# Mutating a nanobody against a putative ArsR regulator

The target is a putative ArsR family transcriptional regulator from Micrococcaceae.

Target sequence: MKQLVAPVMESETRQRIISLLYSAPQGPTEIASMLGLSQPYISNHLAALKSHHLVKCHREGRKAVYELEDEARVAMMAALASFERSPLDP

Starting nanobody, numbered sequentially: QLQLVESGGGLVQAGGSLRLSCTASGSTYAMGWFRQGPGKEREFVASIGSSGRYTYYADSVKGRFTISRDNAKNTLYLQMNSLKSEDTAVYYCAAESGDSPGILGFHWGKGTRVTVSS

Modelled complex:
């Protein structure tokens, strides 16, 4: 568990990227715009996440689009159990 | 909107087995089991990906518990073997909604009680 999520837990930027990708697949330009950061900076983080098999990239038209790997969703669910905030809906 | 209903809890002697089920009312990505024992914080038990191929277990249950899912029935399972008194807890089903995925979009069932008597 910790080995799979360490790249996420060690970086606030990667945590923010993962949170956006939970909601929907996104490209580097959209992520950079939403986070107020440069596209090269976001692309470096996405490359790191991809190298750890936490995200995958595919093309929609001419755009690169990233989404979470199933393994990342599994590992992140385990990591979220450590947070005090309960995800329970009333 | 996503509803999760657990079943299969009960009273069992140490060394025994139980199988928990959780039926989801809609599509899901990752699903998992958590538990909360008396006077304890909620803890992770096991998780499984949408394909059923990737699983992860808490160290305390490895080798004794098996998580699985049947996507045709929208049902998550937890086979619990070699039960110990420390496994006594309310077991909660958790799922990431397929319609509104995201860390804050996890949904929880109401729980099913497991009591392991020594």
């Amino acid at each position: 568990m910790k080995q799979l999520v360490a790249p996420v837990m060690e970086s606030e930027t990667r945590q923010r990227i993962i949170s956006l990708l939970y909601s929907a697949p996104q490209g580097p330009t959209e992520i950079a715009s939403m986070l107020g950061l440069s596209q090269p900076y976001i692309s470096n983080h996405l490359a790191a996440l991809k190298s750890h098999h936490l995200v995958k990239c595919h093309r929609e038209g001419r755009k690169a689009v990233y989404e979470l790997e199933d393994e990342a969703r599994v590992a992140m669910m385990a990591a979220l159990a450590s947070f005090e905030r309960s995800p329970l809906d009333p | 909107q996503l509803q999760l209903v657990e079943s299969g809890g009960g009273l069992v002697q140490a060394g025994g087995s139980l199988r928990l089920s959780c039926t989801a009312s809609g599509s899901t990505y990752a699903m998992g089991w958590f538990r909360q024992g008396p006077g304890k914080e909620r803890e992770f038990v096991a998780s499984i990906g949408s394909s059923g191929r990737y699983t992860y277990y808490a160290d305390s249950v490895k080798g004794r518990f098996t998580i699985s899912r049947d996507n045709a029935k929208n049902t998550l399972y937890l086979q619990m073997n070699s039960l110990k008194s420390e496994d006594t807890a309310v077991y909660y089903c958790a799922a990431e909604s397929g319609d509104s995925p995201g860390i804050l979009g996890f949904h929880w069932g109401k729980g099913t009680r497991v009591t392991v008597s020594s």

All structures and effects on binding here come from computed models of the complex, not from measurements.

## E96->R + P101->S

The binder's E96 lies against target Y22 and forms a salt bridge with R73, while its P101 only grazes the target. What does E96->R + P101->S do?

Prediction: The variant is predicted to diminish binding and has no reliable pose. Arginine probably repels target R73, though the mutations are not tested separately. The starting design remains the reference, the best so far, on which the next variant is built.

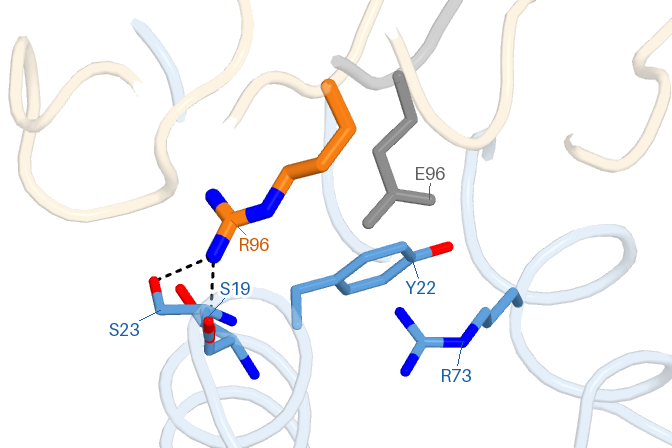
E96->R, with the old side chain gray, the new one orange and target S19, Y22, S23 and R73 blue. Each close-up shows one of several predicted models, with close polar atoms joined by dashes; the text follows the consensus of the predictions, so the two can differ.

## Y29->W + M31->F + E96->M

Binder Y29 and E96 both contact target R73, and binder M31 just reaches target M77. How does Y29->W + M31->F + E96->M fare?

Prediction: Diminished binding is expected, and the complex cannot be modelled with confidence. The loss of the negative charge or the added bulk could be responsible.

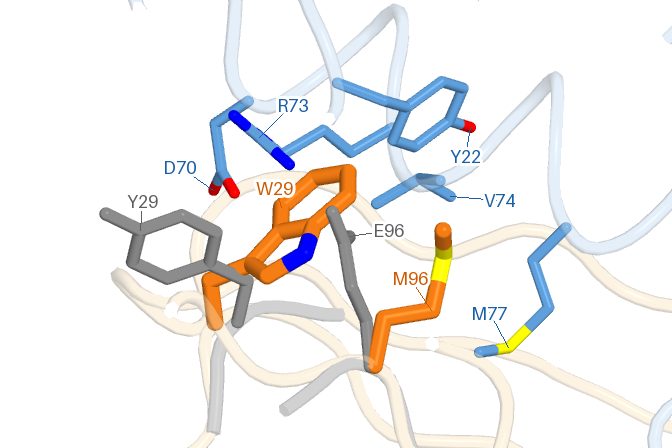
E96->M and Y29->W, overlaid on the reference pose near target Y22, D70 and R73.

## A94->W + I103->W + F106->W

Binder A94 grazes target M77, I103 meets target Y22 and L80, and F106 meets target M77 and L80. What follows from A94->W + I103->W + F106->W?

Prediction: The tryptophans are predicted to diminish binding. No dependable pose emerges, perhaps because three large rings overcrowd one patch.

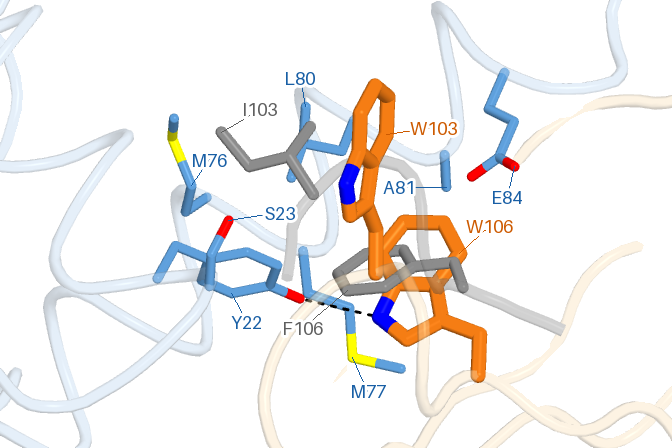
I103->W and F106->W near target Y22, M77 and L80.

## Y56->M + F106->Y

Binder Y56 rests on target M1 and A78, and binder F106 on target M77 and L80. What is the effect of Y56->M + F106->Y?

Prediction: The pair is predicted to boost binding and becomes the reference. In a shifted pose, M56 keeps the old contacts and adds target V74 and A75, while Y106 touches target M77 and A81 and hydrogen-bonds to the M77 backbone. Flexible methionine may follow the helix more closely, and tyrosine supplies a hydroxyl, but neither can be credited alone.

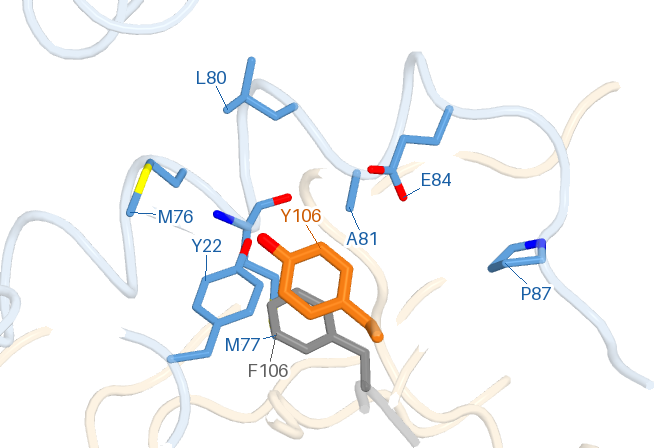
F106->Y near target M77, L80 and A81.

## Y106->I

Binder Y106 contacts target A81 and bonds to the backbone of M77. What happens with Y106->I?

Prediction: Predicted binding is essentially unchanged, and the reference keeps Y106. The pose shifts and I106 settles against target M77 and L80, suggesting that nonpolar contact can stand in for the hydrogen bond.

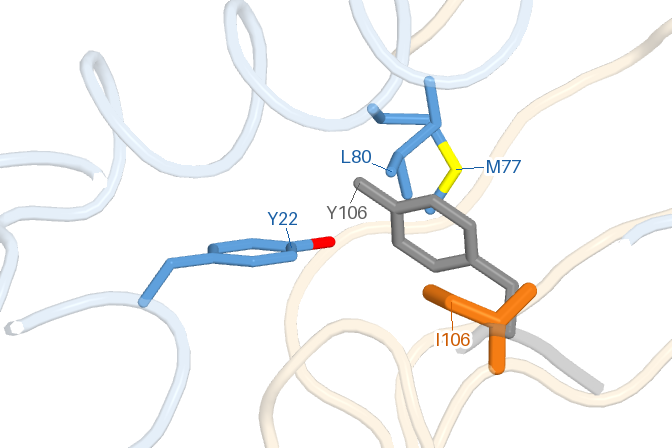
Y106->I near target Y22, M77 and L80, with the reference overlaid on the new pose.

## E96->R + S97->A + L104->N

Binder E96 pairs with target R73, S97 skims target Y22, and L104 touches target L80 while its backbone bonds to E84. What about E96->R + S97->A + L104->N?

Prediction: Modelled binding is greatly diminished, with no trustworthy pose. Charge reversal beside target R73 is again a suspect, and polar asparagine may also give up the L80 contact.

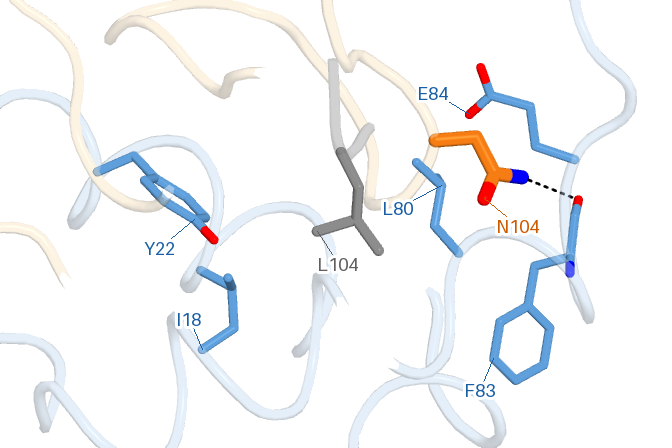
L104->N near target L80, F83 and E84.

## Y54->F + M56->Y + Y106->I

Binder Y54 lies on target D70 and E71, M56 on target M1, V74, A75 and A78, and Y106 on target M77 and A81. How does Y54->F + M56->Y + Y106->I compare?

Prediction: Binding is predicted to hold about level, so the reference stands. The pose moves, with F54 still on target D70 and E71, Y56 on target Q3 and A78, and I106 on target L80. These positions appear to accept several largely nonpolar side chains.

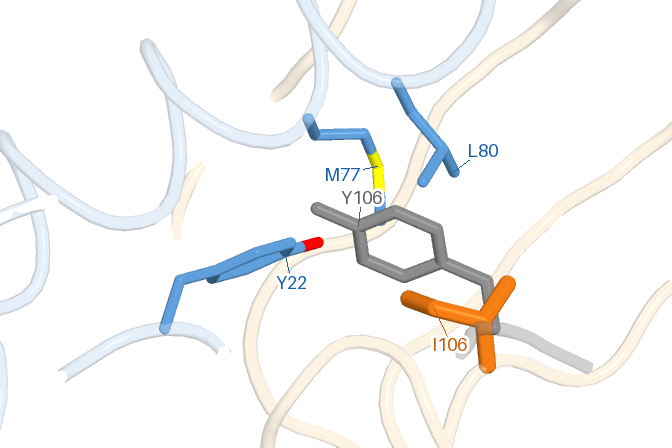
Y106->I beside target Y22, M77 and L80, with the reference superimposed on the new pose.

## E96->D

Binder E96 touches target Y22 and forms the salt bridge with R73. What does shortening it by E96->D do?

Prediction: This mutation is predicted to boost binding and is carried forward. D96 keeps the salt bridge and gains a hydrogen bond to target Y22, and as the pose shifts, the backbone of binder S51 bonds to target D70. The shorter acid probably lets the surfaces fit better while preserving the charge pair.

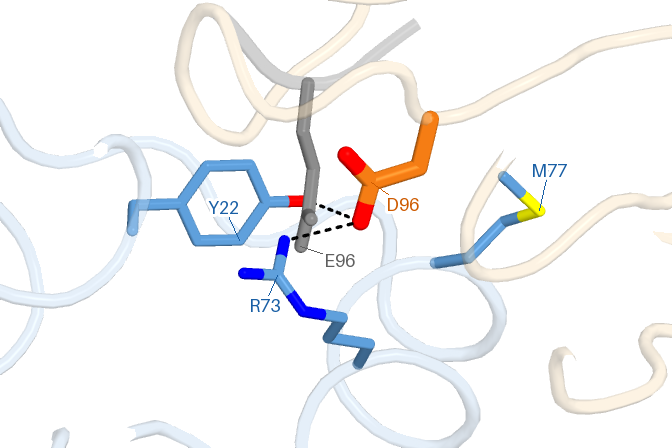
E96->D near target Y22, R73 and M77.

## D96->F

Binder D96 now engages both Y22 and R73 of the target. What comes of D96->F?

Prediction: Phenylalanine is predicted to diminish binding sharply, and no reliable pose results. Its ring can form neither the salt bridge nor the hydrogen bond, and may be too large, which points to a need for the acid.

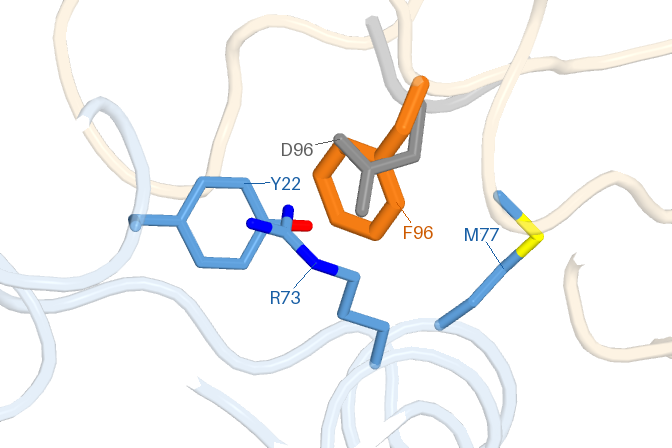
D96->F, overlaid on the reference pose near target Y22, R73 and M77.

## I103->L + L104->F + G105->A

Binder I103 touches target L80, while binder L104 and G105 now make no lasting contact. How does I103->L + L104->F + G105->A perform?

Prediction: A boost in binding is expected, and this becomes the reference. In a shifted pose, L103 lies among target Q15, S19, Y22 and M76, its backbone bonded to S19. F104 covers target M76, L80 and F83, while A105 has no consistent partner. Binder Y106 takes over from D96 in hydrogen-bonding to target Y22. Broader nonpolar coverage of the helices probably explains the joint gain.

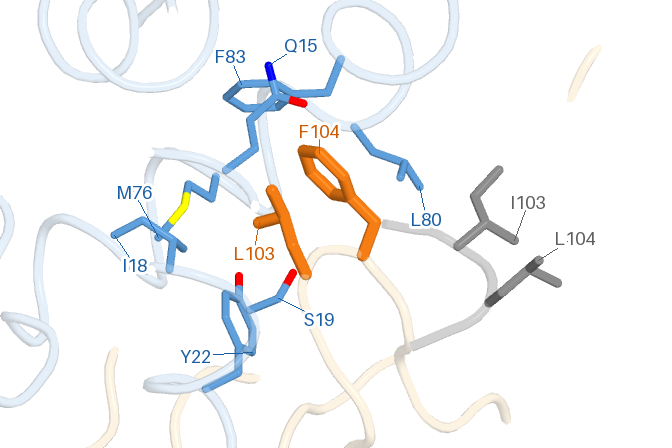
I103->L and L104->F near target S19, Y22, M76, L80 and F83, with the earlier binder overlaid on the new pose.

## L103->H

Binder L103 sits among target Q15, S19, Y22 and M76. What does L103->H change?

Prediction: Histidine greatly diminishes computed binding. H103 loses all those contacts and makes only a backbone hydrogen bond to target R85. A flat, polar ring seems poorly suited to the space leucine fills.

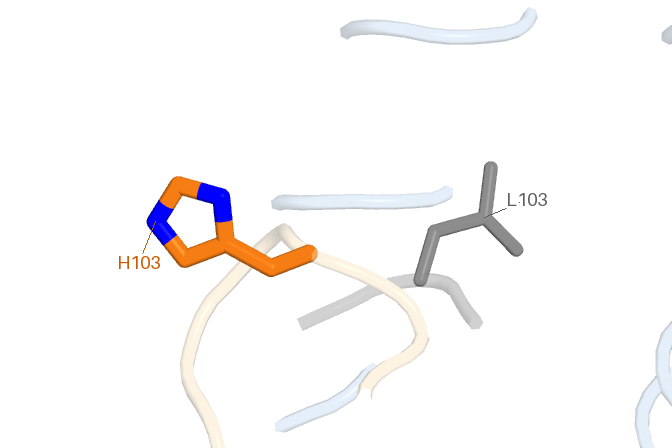
L103->H, with the reference overlaid on the new pose and no target residue near enough to draw.

## S100->D + F104->Y

Binder S100 brushes target S23, and binder F104 covers target M76, L80 and F83. What results from S100->D + F104->Y?

Prediction: Binding is predicted to diminish steeply. D100 remains at the margin, while Y104 trades target M76 for E84. The hydroxyl may be unwelcome in this nonpolar patch, although the new charge could also contribute.

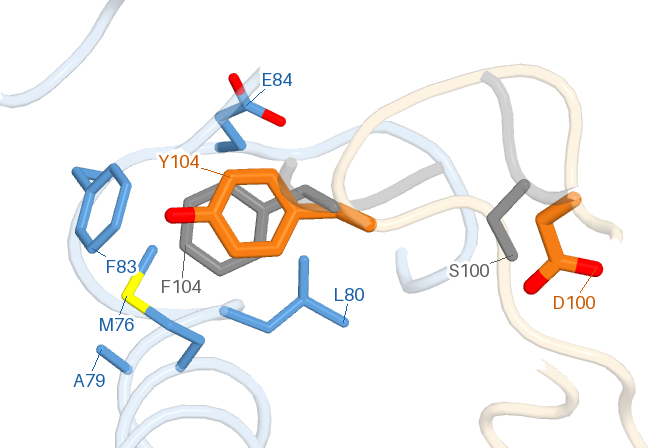
F104->Y and S100->D, shown with target M76, L80, F83 and E84.

## D96->E

Binder D96 still touches target Y22 and pairs with R73. With the neighbouring loop residues changed, what does D96->E do?

Prediction: The reversal is predicted to diminish binding. E96 keeps both contacts, but binder S51 and L103 lose their backbone hydrogen bonds to target D70 and S19, respectively. The longer acid may disturb the fit elsewhere.

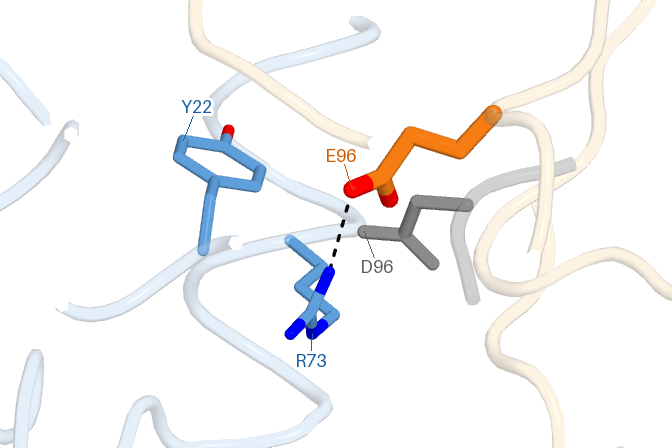
D96->E near target Y22 and R73.

## S51->R + G98->A + L103->D

Binder S51 hydrogen-bonds to target D70, G98 skims target S23, and L103 contacts target Q15, S19, Y22 and M76. How does S51->R + G98->A + L103->D fare?

Prediction: Strongly diminished binding is expected. R51 hardly reaches target D70 despite its opposite charge, A98 stays peripheral, and D103 retains only the backbone bond to target S19. Losing the serine's hydrogen bonds and the leucine's packing may both matter.

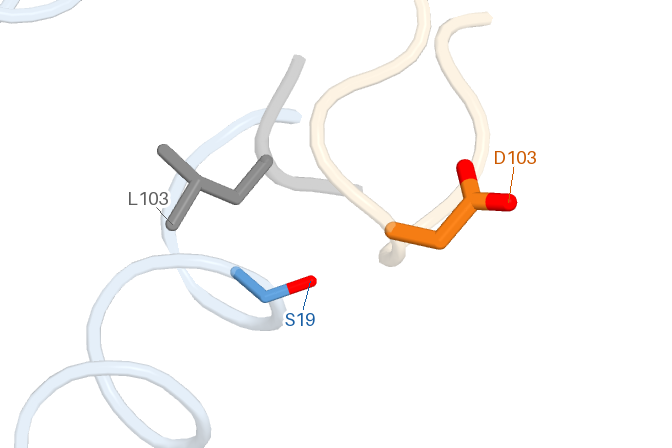
L103->D near target S19, with the reference overlaid on the new pose.

## D96->R + S97->A + Y106->I

Binder D96 pairs with target R73, S97 grazes target Y22 and S23, and Y106 bonds to target Y22 and the M77 backbone. What follows from D96->R + S97->A + Y106->I?

Prediction: The variant is predicted to diminish binding severely, and its pose is uncertain. Since Y106->I is tolerated in an earlier reference, repulsion between R96 and target R73 is the likelier cause.

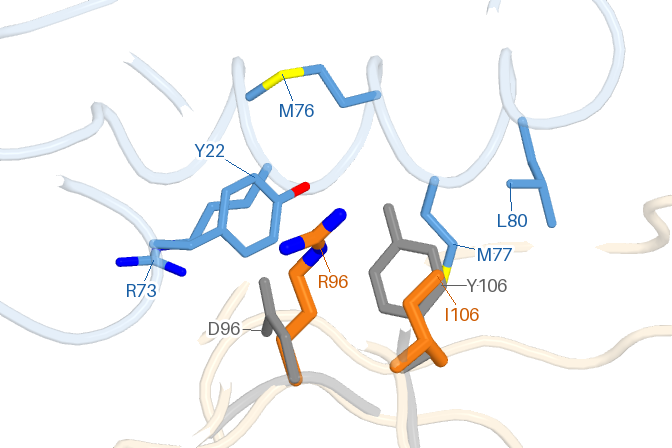
Y106->I and D96->R, overlaid on the reference pose near target Y22, R73 and M77.

## Y29->D + Y54->K + A94->I

Binder Y29 rests on target R73 and Y54 on target D70 and E71, while A94 just reaches target M77. What does Y29->D + Y54->K + A94->I bring?

Prediction: Together they diminish modelled binding. D29 and K54 form salt bridges with target R73 and E71, respectively, and I94 gains contact with target M77 as binder F34 loses it. These contacts do not readily explain the decline.

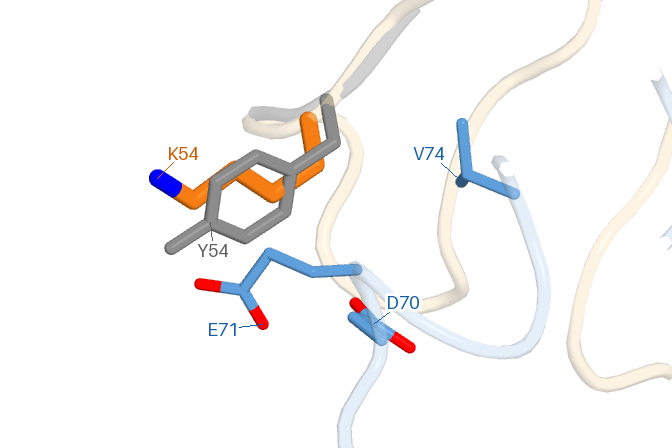
Y54->K near target D70, E71 and V74.

## The final design and what this target wants

The best design carries Y56->M + E96->D + I103->L + L104->F + G105->A + F106->Y, which together are predicted to boost binding greatly over the start.

Final sequence: QLQLVESGGGLVQAGGSLRLSCTASGSTYAMGWFRQGPGKEREFVASIGSSGRYTMYADSVKGRFTISRDNAKNTLYLQMNSLKSEDTAVYYCAADSGDSPGLFAYHWGKGTRVTVSS

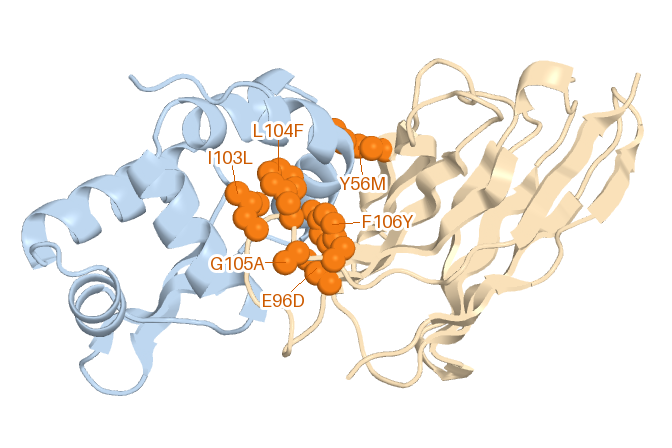
The final complex, with the target pale blue, the binder pale orange and the mutated side chains as orange spheres.

The predictions favor an acid at binder position 96, preferably the shorter aspartate, facing target R73 and Y22. They also favor leucine at 103 against target S19, Y22 and M76, and phenylalanine at 104 over target M76, L80 and F83. Binder S50 and S51 supply hydrogen bonds to target D70. Binder positions 54, 56 and 106 appear more permissive among largely nonpolar side chains.

The predictions disfavor replacing the acid at 96 with a positive or nonpolar residue and putting polar groups at 103. Less certainly, because the mutations come in groups, they disfavor added polarity at 104, clustered tryptophans, and trading the tyrosines at 29 and 54 for extra salt bridges.